The starting design is a 63-residue minibinder whose two helices, joined by an acidic loop, rest against a YhcG N-terminal domain-containing protein from Eubacteriales.

Target sequence: MADREVGFVVNDEYKAWIETIKSKIKHSQIKASVKVNYEMLDLYWDIGRDIVAKQKHAKWGDAFLTTMSRDLKKTFPNMSGFSVQNLKSIRYWYRFYNSDENGLQAVSQFAV

Starting binder: SEERKKMIKEVKAEIYEAQILFINFLNNGGDNDDEDDEEYEEVFEAILEILKALLKLLKELQQ

Co-folded model of the target and the binder:
Amino acid sequence: MADREVGFVVNDEYKAWIETIKSKIKHSQIKASVKVNYEMLDLYWDIGRDIVAKQKHAKWGDAFLTTMSRDLKKTFPNMSGFSVQNLKSIRYWYRFYNSDENGLQAVSQFAV
Amino acid sequence: SEERKKMIKEVKAEIYEAQILFINFLNNGGDNDDEDDEEYEEVFEAILEILKALLKLLKELQQ
């Protein structure tokens, strides 16, 4: 049921204008989504780097990944993806981009 | 050339999509601690092979 007040009449000027507003919103949402995706990729790369560094420097085997998985799941119970298998994949993700064949490129180098 | 620049742009877009496959893979798989999931490893390796091929192509286009 519409309000009784003197209503705004939708005309061609409004229809064109609202489409520009919708376009601005859509563009901003796409841009924000792309930025979030790149931030997540950088985060995984950085976590992988830290895992590799600890294994090299502290001589930790893969057993600490079980402890790490448990701690991350406890800290972030609403997030998925912190299984031991995923942590191994995150480590390999870093190694993949840091290999000689891939040119020592950080994931952020592919950001728009 | 303009054709080469267009191809580079398209390959970069495909690399981005493959990287998003990795994000989605982590979010949808590996929520349990099953360490012998061979299908998990096969999917992850497929994502990396796609990325490897795209990165090689990009490198060749940029020479």
């Amino acid at each position: 049921m519409a309000d009784r007040e003197v209503g705004f009449v939708v005309n061609d000027e409004y229809k064109a204008w609202i489409e520009t507003i919708k376009s601005k919103i859509k563009h901003s949402q796409i841009k924000a989504s792309v930025k979030v995706n790149y931030e997540m990729l950088d985060l995984y790369w950085d976590i992988g780097r830290d895992i590799v560094a600890k294994q090299k420097h502290a001589k930790w085997g893969d057993a600490f990944l079980t402890t790490m998985s448990r701690d991350l799941k406890k800290t972030f119970p609403n997030m998925s993806g912190f299984s031991v298998q995923n942590l191994k994949s995150i480590r390999y993700w870093y190694r993949f981009y840091n290999s000689d064949e891939n040119g020592l490129q950080a994931v952020s180098q592919f950001a728009v | 050339s303009e054709e080469r620049k267009k191809m580079i742009k398209e390959v970069k877009a495909e690399i981005y999509e493959a990287q998003i496959l990795f994000i989605n893979f982590l979010n949808n798989g590996g929520d349990n601690d099953d360490e012998d999931d061979e299908e998990y490893e096969e999917v992850f390796e497929a994502i990396l092979e796609i990325l490897k091929a795209l990165l090689k192509l990009l490198k060749e286009l940029q020479q």

The binder's first helix lies across target N37, L41, Y44 and W93, its loop reaches target K73 and G81, and its second helix covers target Y92 and F96. All structures and changes in binding are computed, not measured. Each mutant is made from, and compared with, the template, meaning the best design so far.

In I20F+D33N, the mutations replace a residue touching target N37 and an aspartate forming a salt bridge with target K73. The mutant is predicted to bind worse than the template. F20 adds contact with target V34, while the neutral N33 only rests against target Q85. Loss of the charge pair is a plausible cause.

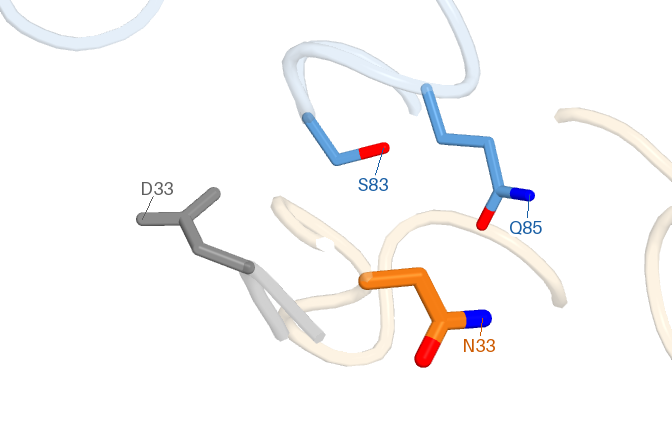
D33N near target S83 and Q85, with the old binder overlaid on the new pose; in close-ups, old side chains are gray, new ones orange and target residues blue. In every panel, a dashed line is a polar contact in that particular model; only those that persist from model to model count as bonds in the text.

G29P+D31E+Y40L alters a glycine grazing target N86, an aspartate hydrogen-bonded to the target G81 backbone, and a tyrosine bonded to target Q85, N86 and S89. With these mutations, the binder is expected to bind far less tightly. No reliable pose emerges. Proline may distort the helix end, and leucine cannot supply side-chain hydrogen bonds.

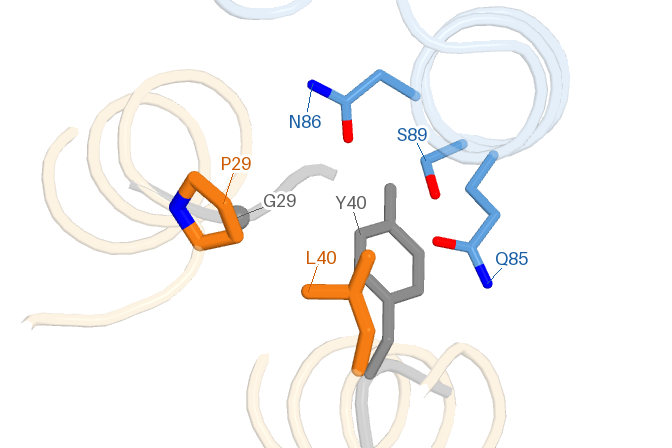
Y40L and G29P, overlaid on the template's pose, with target Q85, N86 and S89.

G30N+K59L changes a glycine whose backbone bonds to target S83 and a lysine that scarcely reaches target E101. The predicted advantage goes to the template by a wide margin. The mutant's placement is uncertain; the turn out of the first helix may depend on glycine's small size and flexibility.

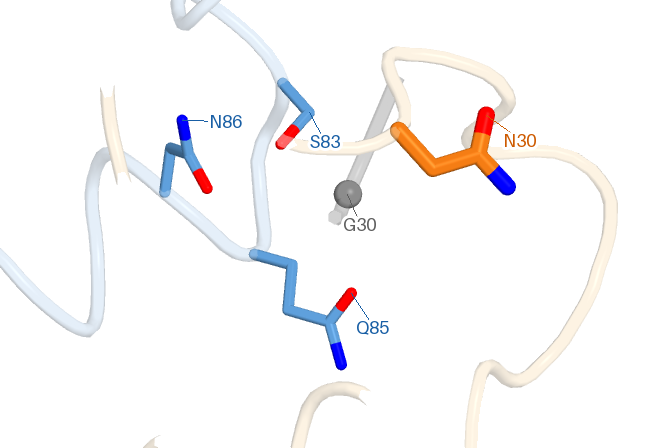
G30N with target S83, Q85 and N86.

F22L+L26Q+D31K replaces hydrophobic residues that together cover target Y44, N86, I90 and W93, along with the aspartate bonded to target G81. After these mutations, the model shows a large loss in affinity and no dependable pose. Reduced nonpolar packing and a reversed loop charge could each contribute.

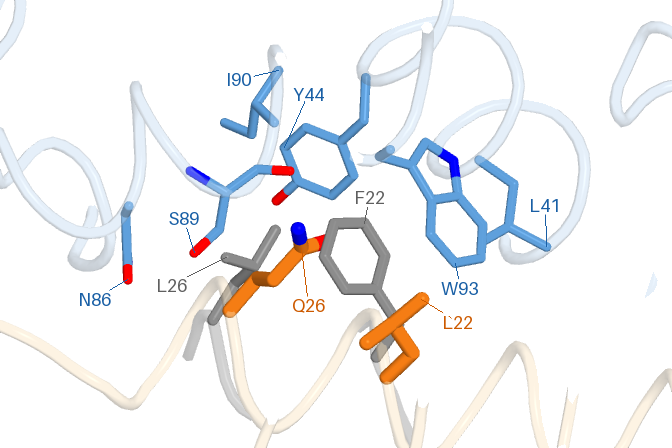
L26Q and F22L, overlaid on the template's pose, with target Y44, N86, I90 and W93.

L26I+D33P+L55Y affects the leucine against target Y44, N86 and I90, the partner of target K73, and a leucine touching target F96 and N102. Predicted binding is much worse. The complex cannot be placed with confidence. Proline removes the salt-bridging charge and constrains the loop, although its effect is not isolated.

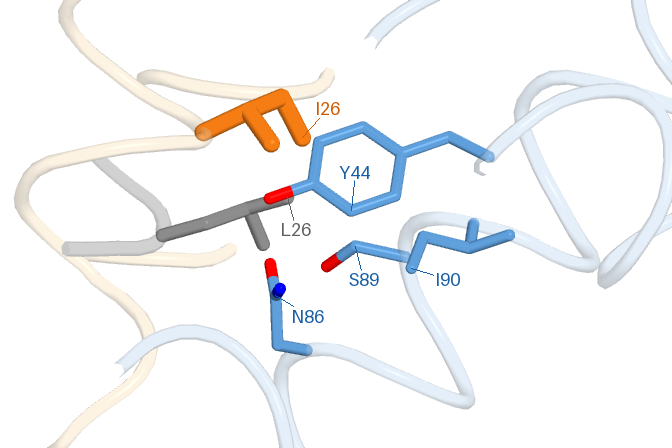
L26I with target Y44, N86, S89 and I90.

In F44I+L55H, the original phenylalanine lies on target S89 and Y92, and the leucine on target F96 and N102. The mutant appears, in the model, to bind more tightly and becomes the template. I44 keeps the same partners. H55 contacts target F96, Y97 and L104 and hydrogen-bonds to Y97, suggesting that a compact polar ring suits this aromatic edge. Binder L48 also reaches target W93, and the credit cannot be divided between the mutations.

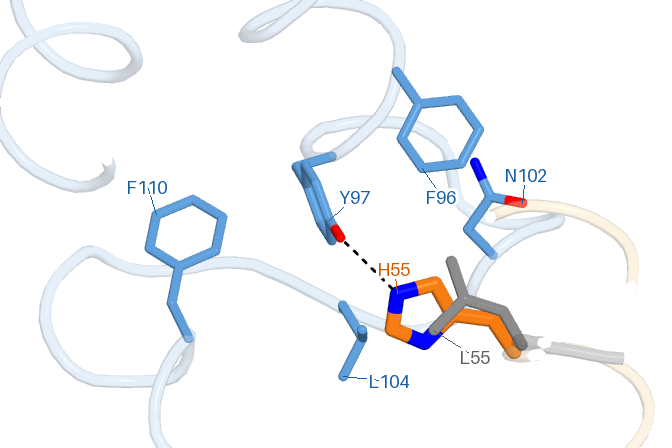
L55H with target F96, Y97, N102 and L104.

K12P+D34S+L51V changes a lysine touching target V112, an aspartate brushing target Q85, and a leucine set against target W93 and F96. The computed comparison strongly favors the template. The mutant has no well-defined pose, perhaps because proline disrupts the first helix or valine falls short of the aromatic patch.

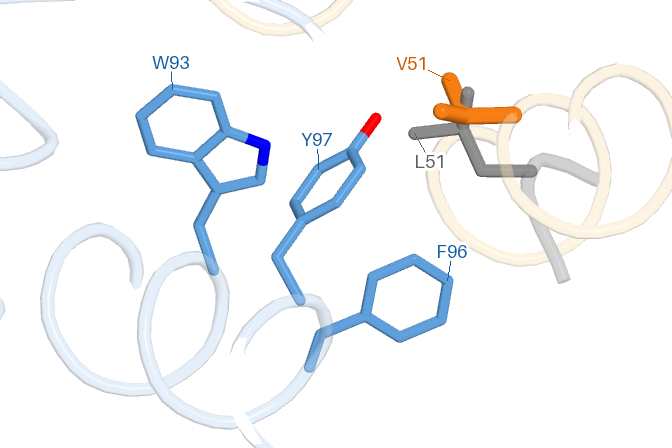
L51V with target W93, F96 and Y97.

Y16F+D33A involves a tyrosine that lies on target V34 and Y38 and hydrogen-bonds to target N37, plus the aspartate engaging target K73, S83 and V84. A loss in affinity is predicted. F16 keeps the packing but lacks the hydrogen bond, and A33 makes no lasting contact. Either missing polar anchor could explain the result.

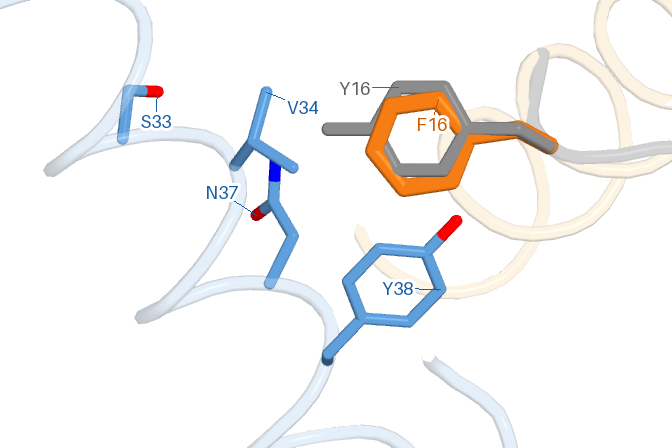
Y16F with target V34, N37 and Y38.

I20M+Y40N replaces the isoleucine on target N37 and the tyrosine bonded to target Q85, N86 and S89. Predicted binding is about equivalent, and the template stays. M20 still touches target N37, whereas binder N40 only skims target Q85. New contacts between binder D31 and target N86 may compensate, so the tyrosine's bonds appear dispensable in this combination.

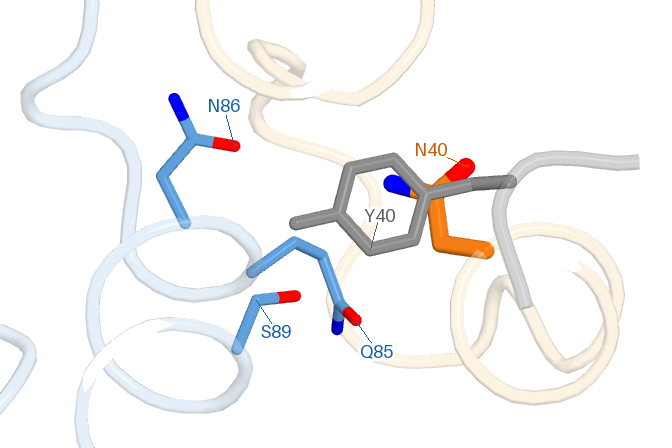
Y40N with target Q85, N86 and S89.

In I15Y+Q19L+N27S, the isoleucine has marginal contact with target Y97, the glutamine lies on target L41 and W93 and bonds to Y97, and the asparagine bonds to target Y44 and S80. The mutant is expected to bind far less tightly. No reliable pose is found. Leucine cannot keep the bond to target Y97, and the added tyrosine may crowd the same area.

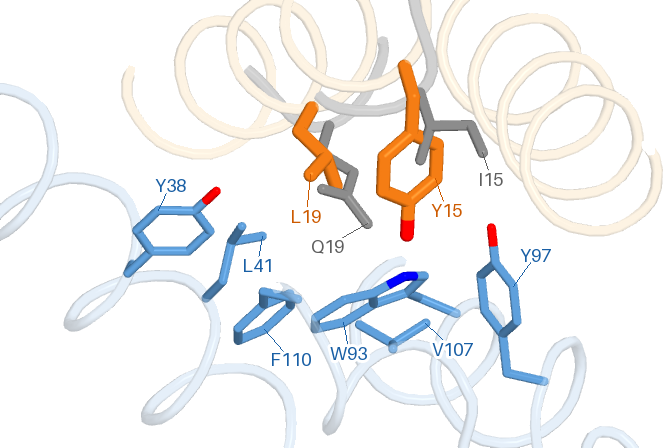
Q19L and I15Y with target L41, W93, Y97 and F110.

I20T+I23W+E45N changes the isoleucines covering target N37 and L41, and a glutamate at the fringe of target Y92. The template holds a large predicted advantage. The mutant's position is unresolved, possibly because tryptophan is too bulky for the middle of the interface.

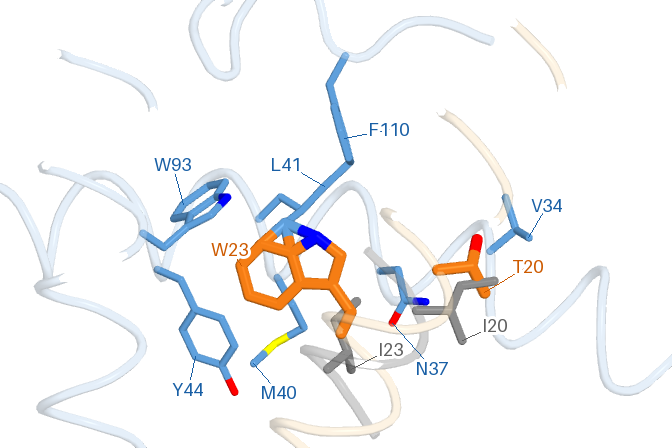
I23W and I20T with target N37, M40, L41 and Y44.

Y16M+E45S removes the tyrosine engaging target V34, N37 and Y38, and the same peripheral glutamate. Computed affinity falls sharply. M16 retains only target Y38, and S45 has no persistent partner. The loss of both ring packing and the hydrogen bond may explain why this mutant fares worse than the one containing F16, though the accompanying mutations differ.

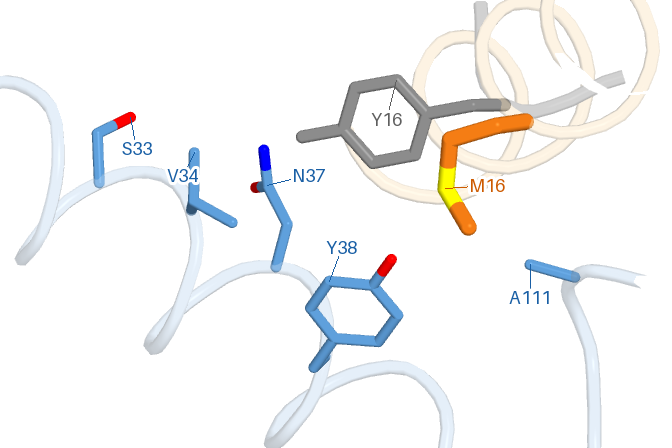
Y16M with target V34, N37 and Y38.

Y40W+E45K alters the tyrosine at target Q85, N86 and S89 and the glutamate beside target Y92. Predicted binding is far worse, with no trustworthy pose. Tryptophan may not fit this polar site. However, every mutant lacking binder E45 fares very poorly, a pattern its sparse contact does not explain.

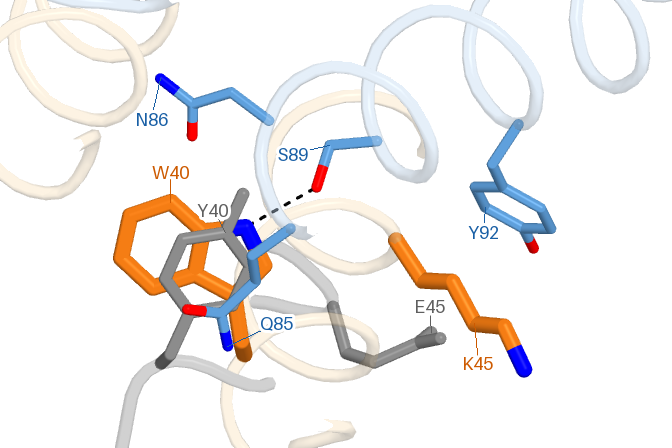
Y40W and E45K, overlaid on target Q85, N86, S89 and Y92.

L26T+G30L replaces the leucine on target Y44, N86 and I90 and the glycine lightly touching target S83 and N86. The binder is modelled as binding less tightly. T26 hydrogen-bonds to target Y44 but no longer packs against N86 or I90, and L30 finds no stable partner. Binder D31 loses packing against target S80 and G81, suggesting a disturbed turn.

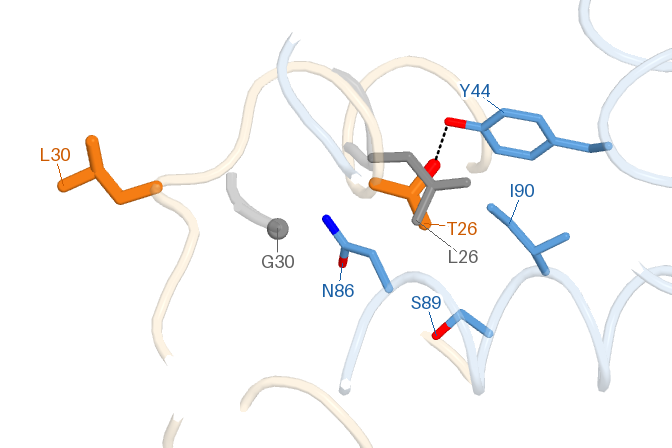
L26T and G30L with target Y44, N86, S89 and I90.

L26I+N27K+Y40H changes that same leucine, the asparagine bonded to target Y44 and S80, and the tyrosine at target Q85, N86 and S89. The predicted advantage goes to the mutant, which becomes the template. I26 keeps the leucine's partners and adds target G81, while K27 retains only the backbone bond to target S80. H40 preserves bonds to target Q85 and S89, and binder G30 and D37 gain contacts nearby. The smaller ring may let this region settle closer, but no mutation is isolated. The earlier setback with L26I thus probably reflects its companions.

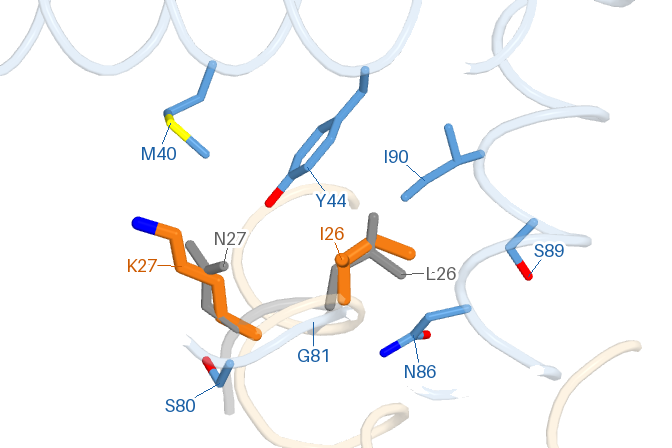
L26I and N27K with target Y44, S80, G81, N86 and I90.

Y16F+Q19R+K27L affects the tyrosine bonded to target N37, the glutamine bonded to target Y97, and the lysine whose backbone bonds to target S80. A large loss in affinity is predicted. F16 loses target N37, R19 keeps the Y97 bond and extends to target F110, and L27 keeps the backbone bond. The missing N37 bond is a recurring suspect, but the contacts alone do not account for so large a drop.

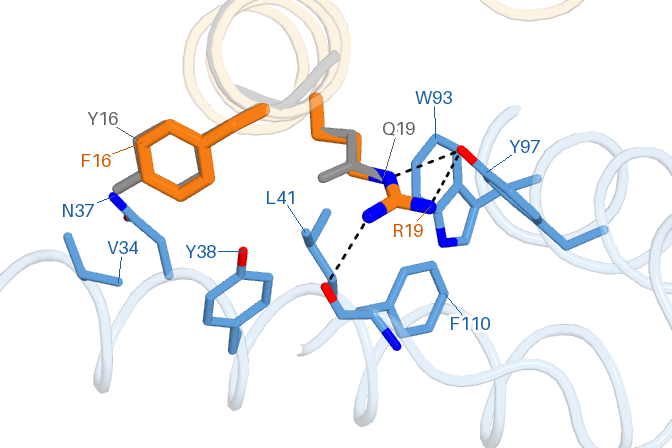
Q19R and Y16F with target N37, Y38, W93, Y97 and F110.

The best design carries L26I+N27K+Y40H+F44I+L55H. It has a confidently modelled interface and is predicted to bind far better than the starting design.

Final binder: SEERKKMIKEVKAEIYEAQILFINFIKNGGDNDDEDDEEHEEVIEAILEILKALHKLLKELQQ

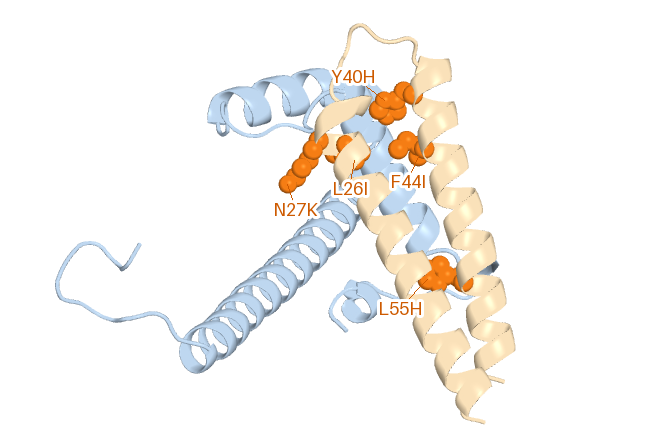
The final complex, with the target pale blue, the binder pale orange and side chains that differ from the start as orange spheres.

The predictions favor a hydrophobic center flanked by polar anchors, although the mutations are always combined and individual roles remain inferences. Binder F22, I23 and I26 cover target L41, Y44, I90 and W93, while binder I44, L48 and L51 cover target Y92, W93 and F96. Around them, the favored residues are tyrosine at binder position 16 for target N37, glutamine at 19 and histidine at 55 for target Y97, and a modest polar side chain, preferably histidine, at 40 near target Q85 and S89. The turn appears best served by glycine at 30, aspartate at 31 for the target's G81 to S83 backbone, and aspartate at 33 for target K73. The predictions argue against introducing prolines, placing tryptophan at binder position 23 or 40, making position 26 polar, or replacing binder Y16, D33 or E45.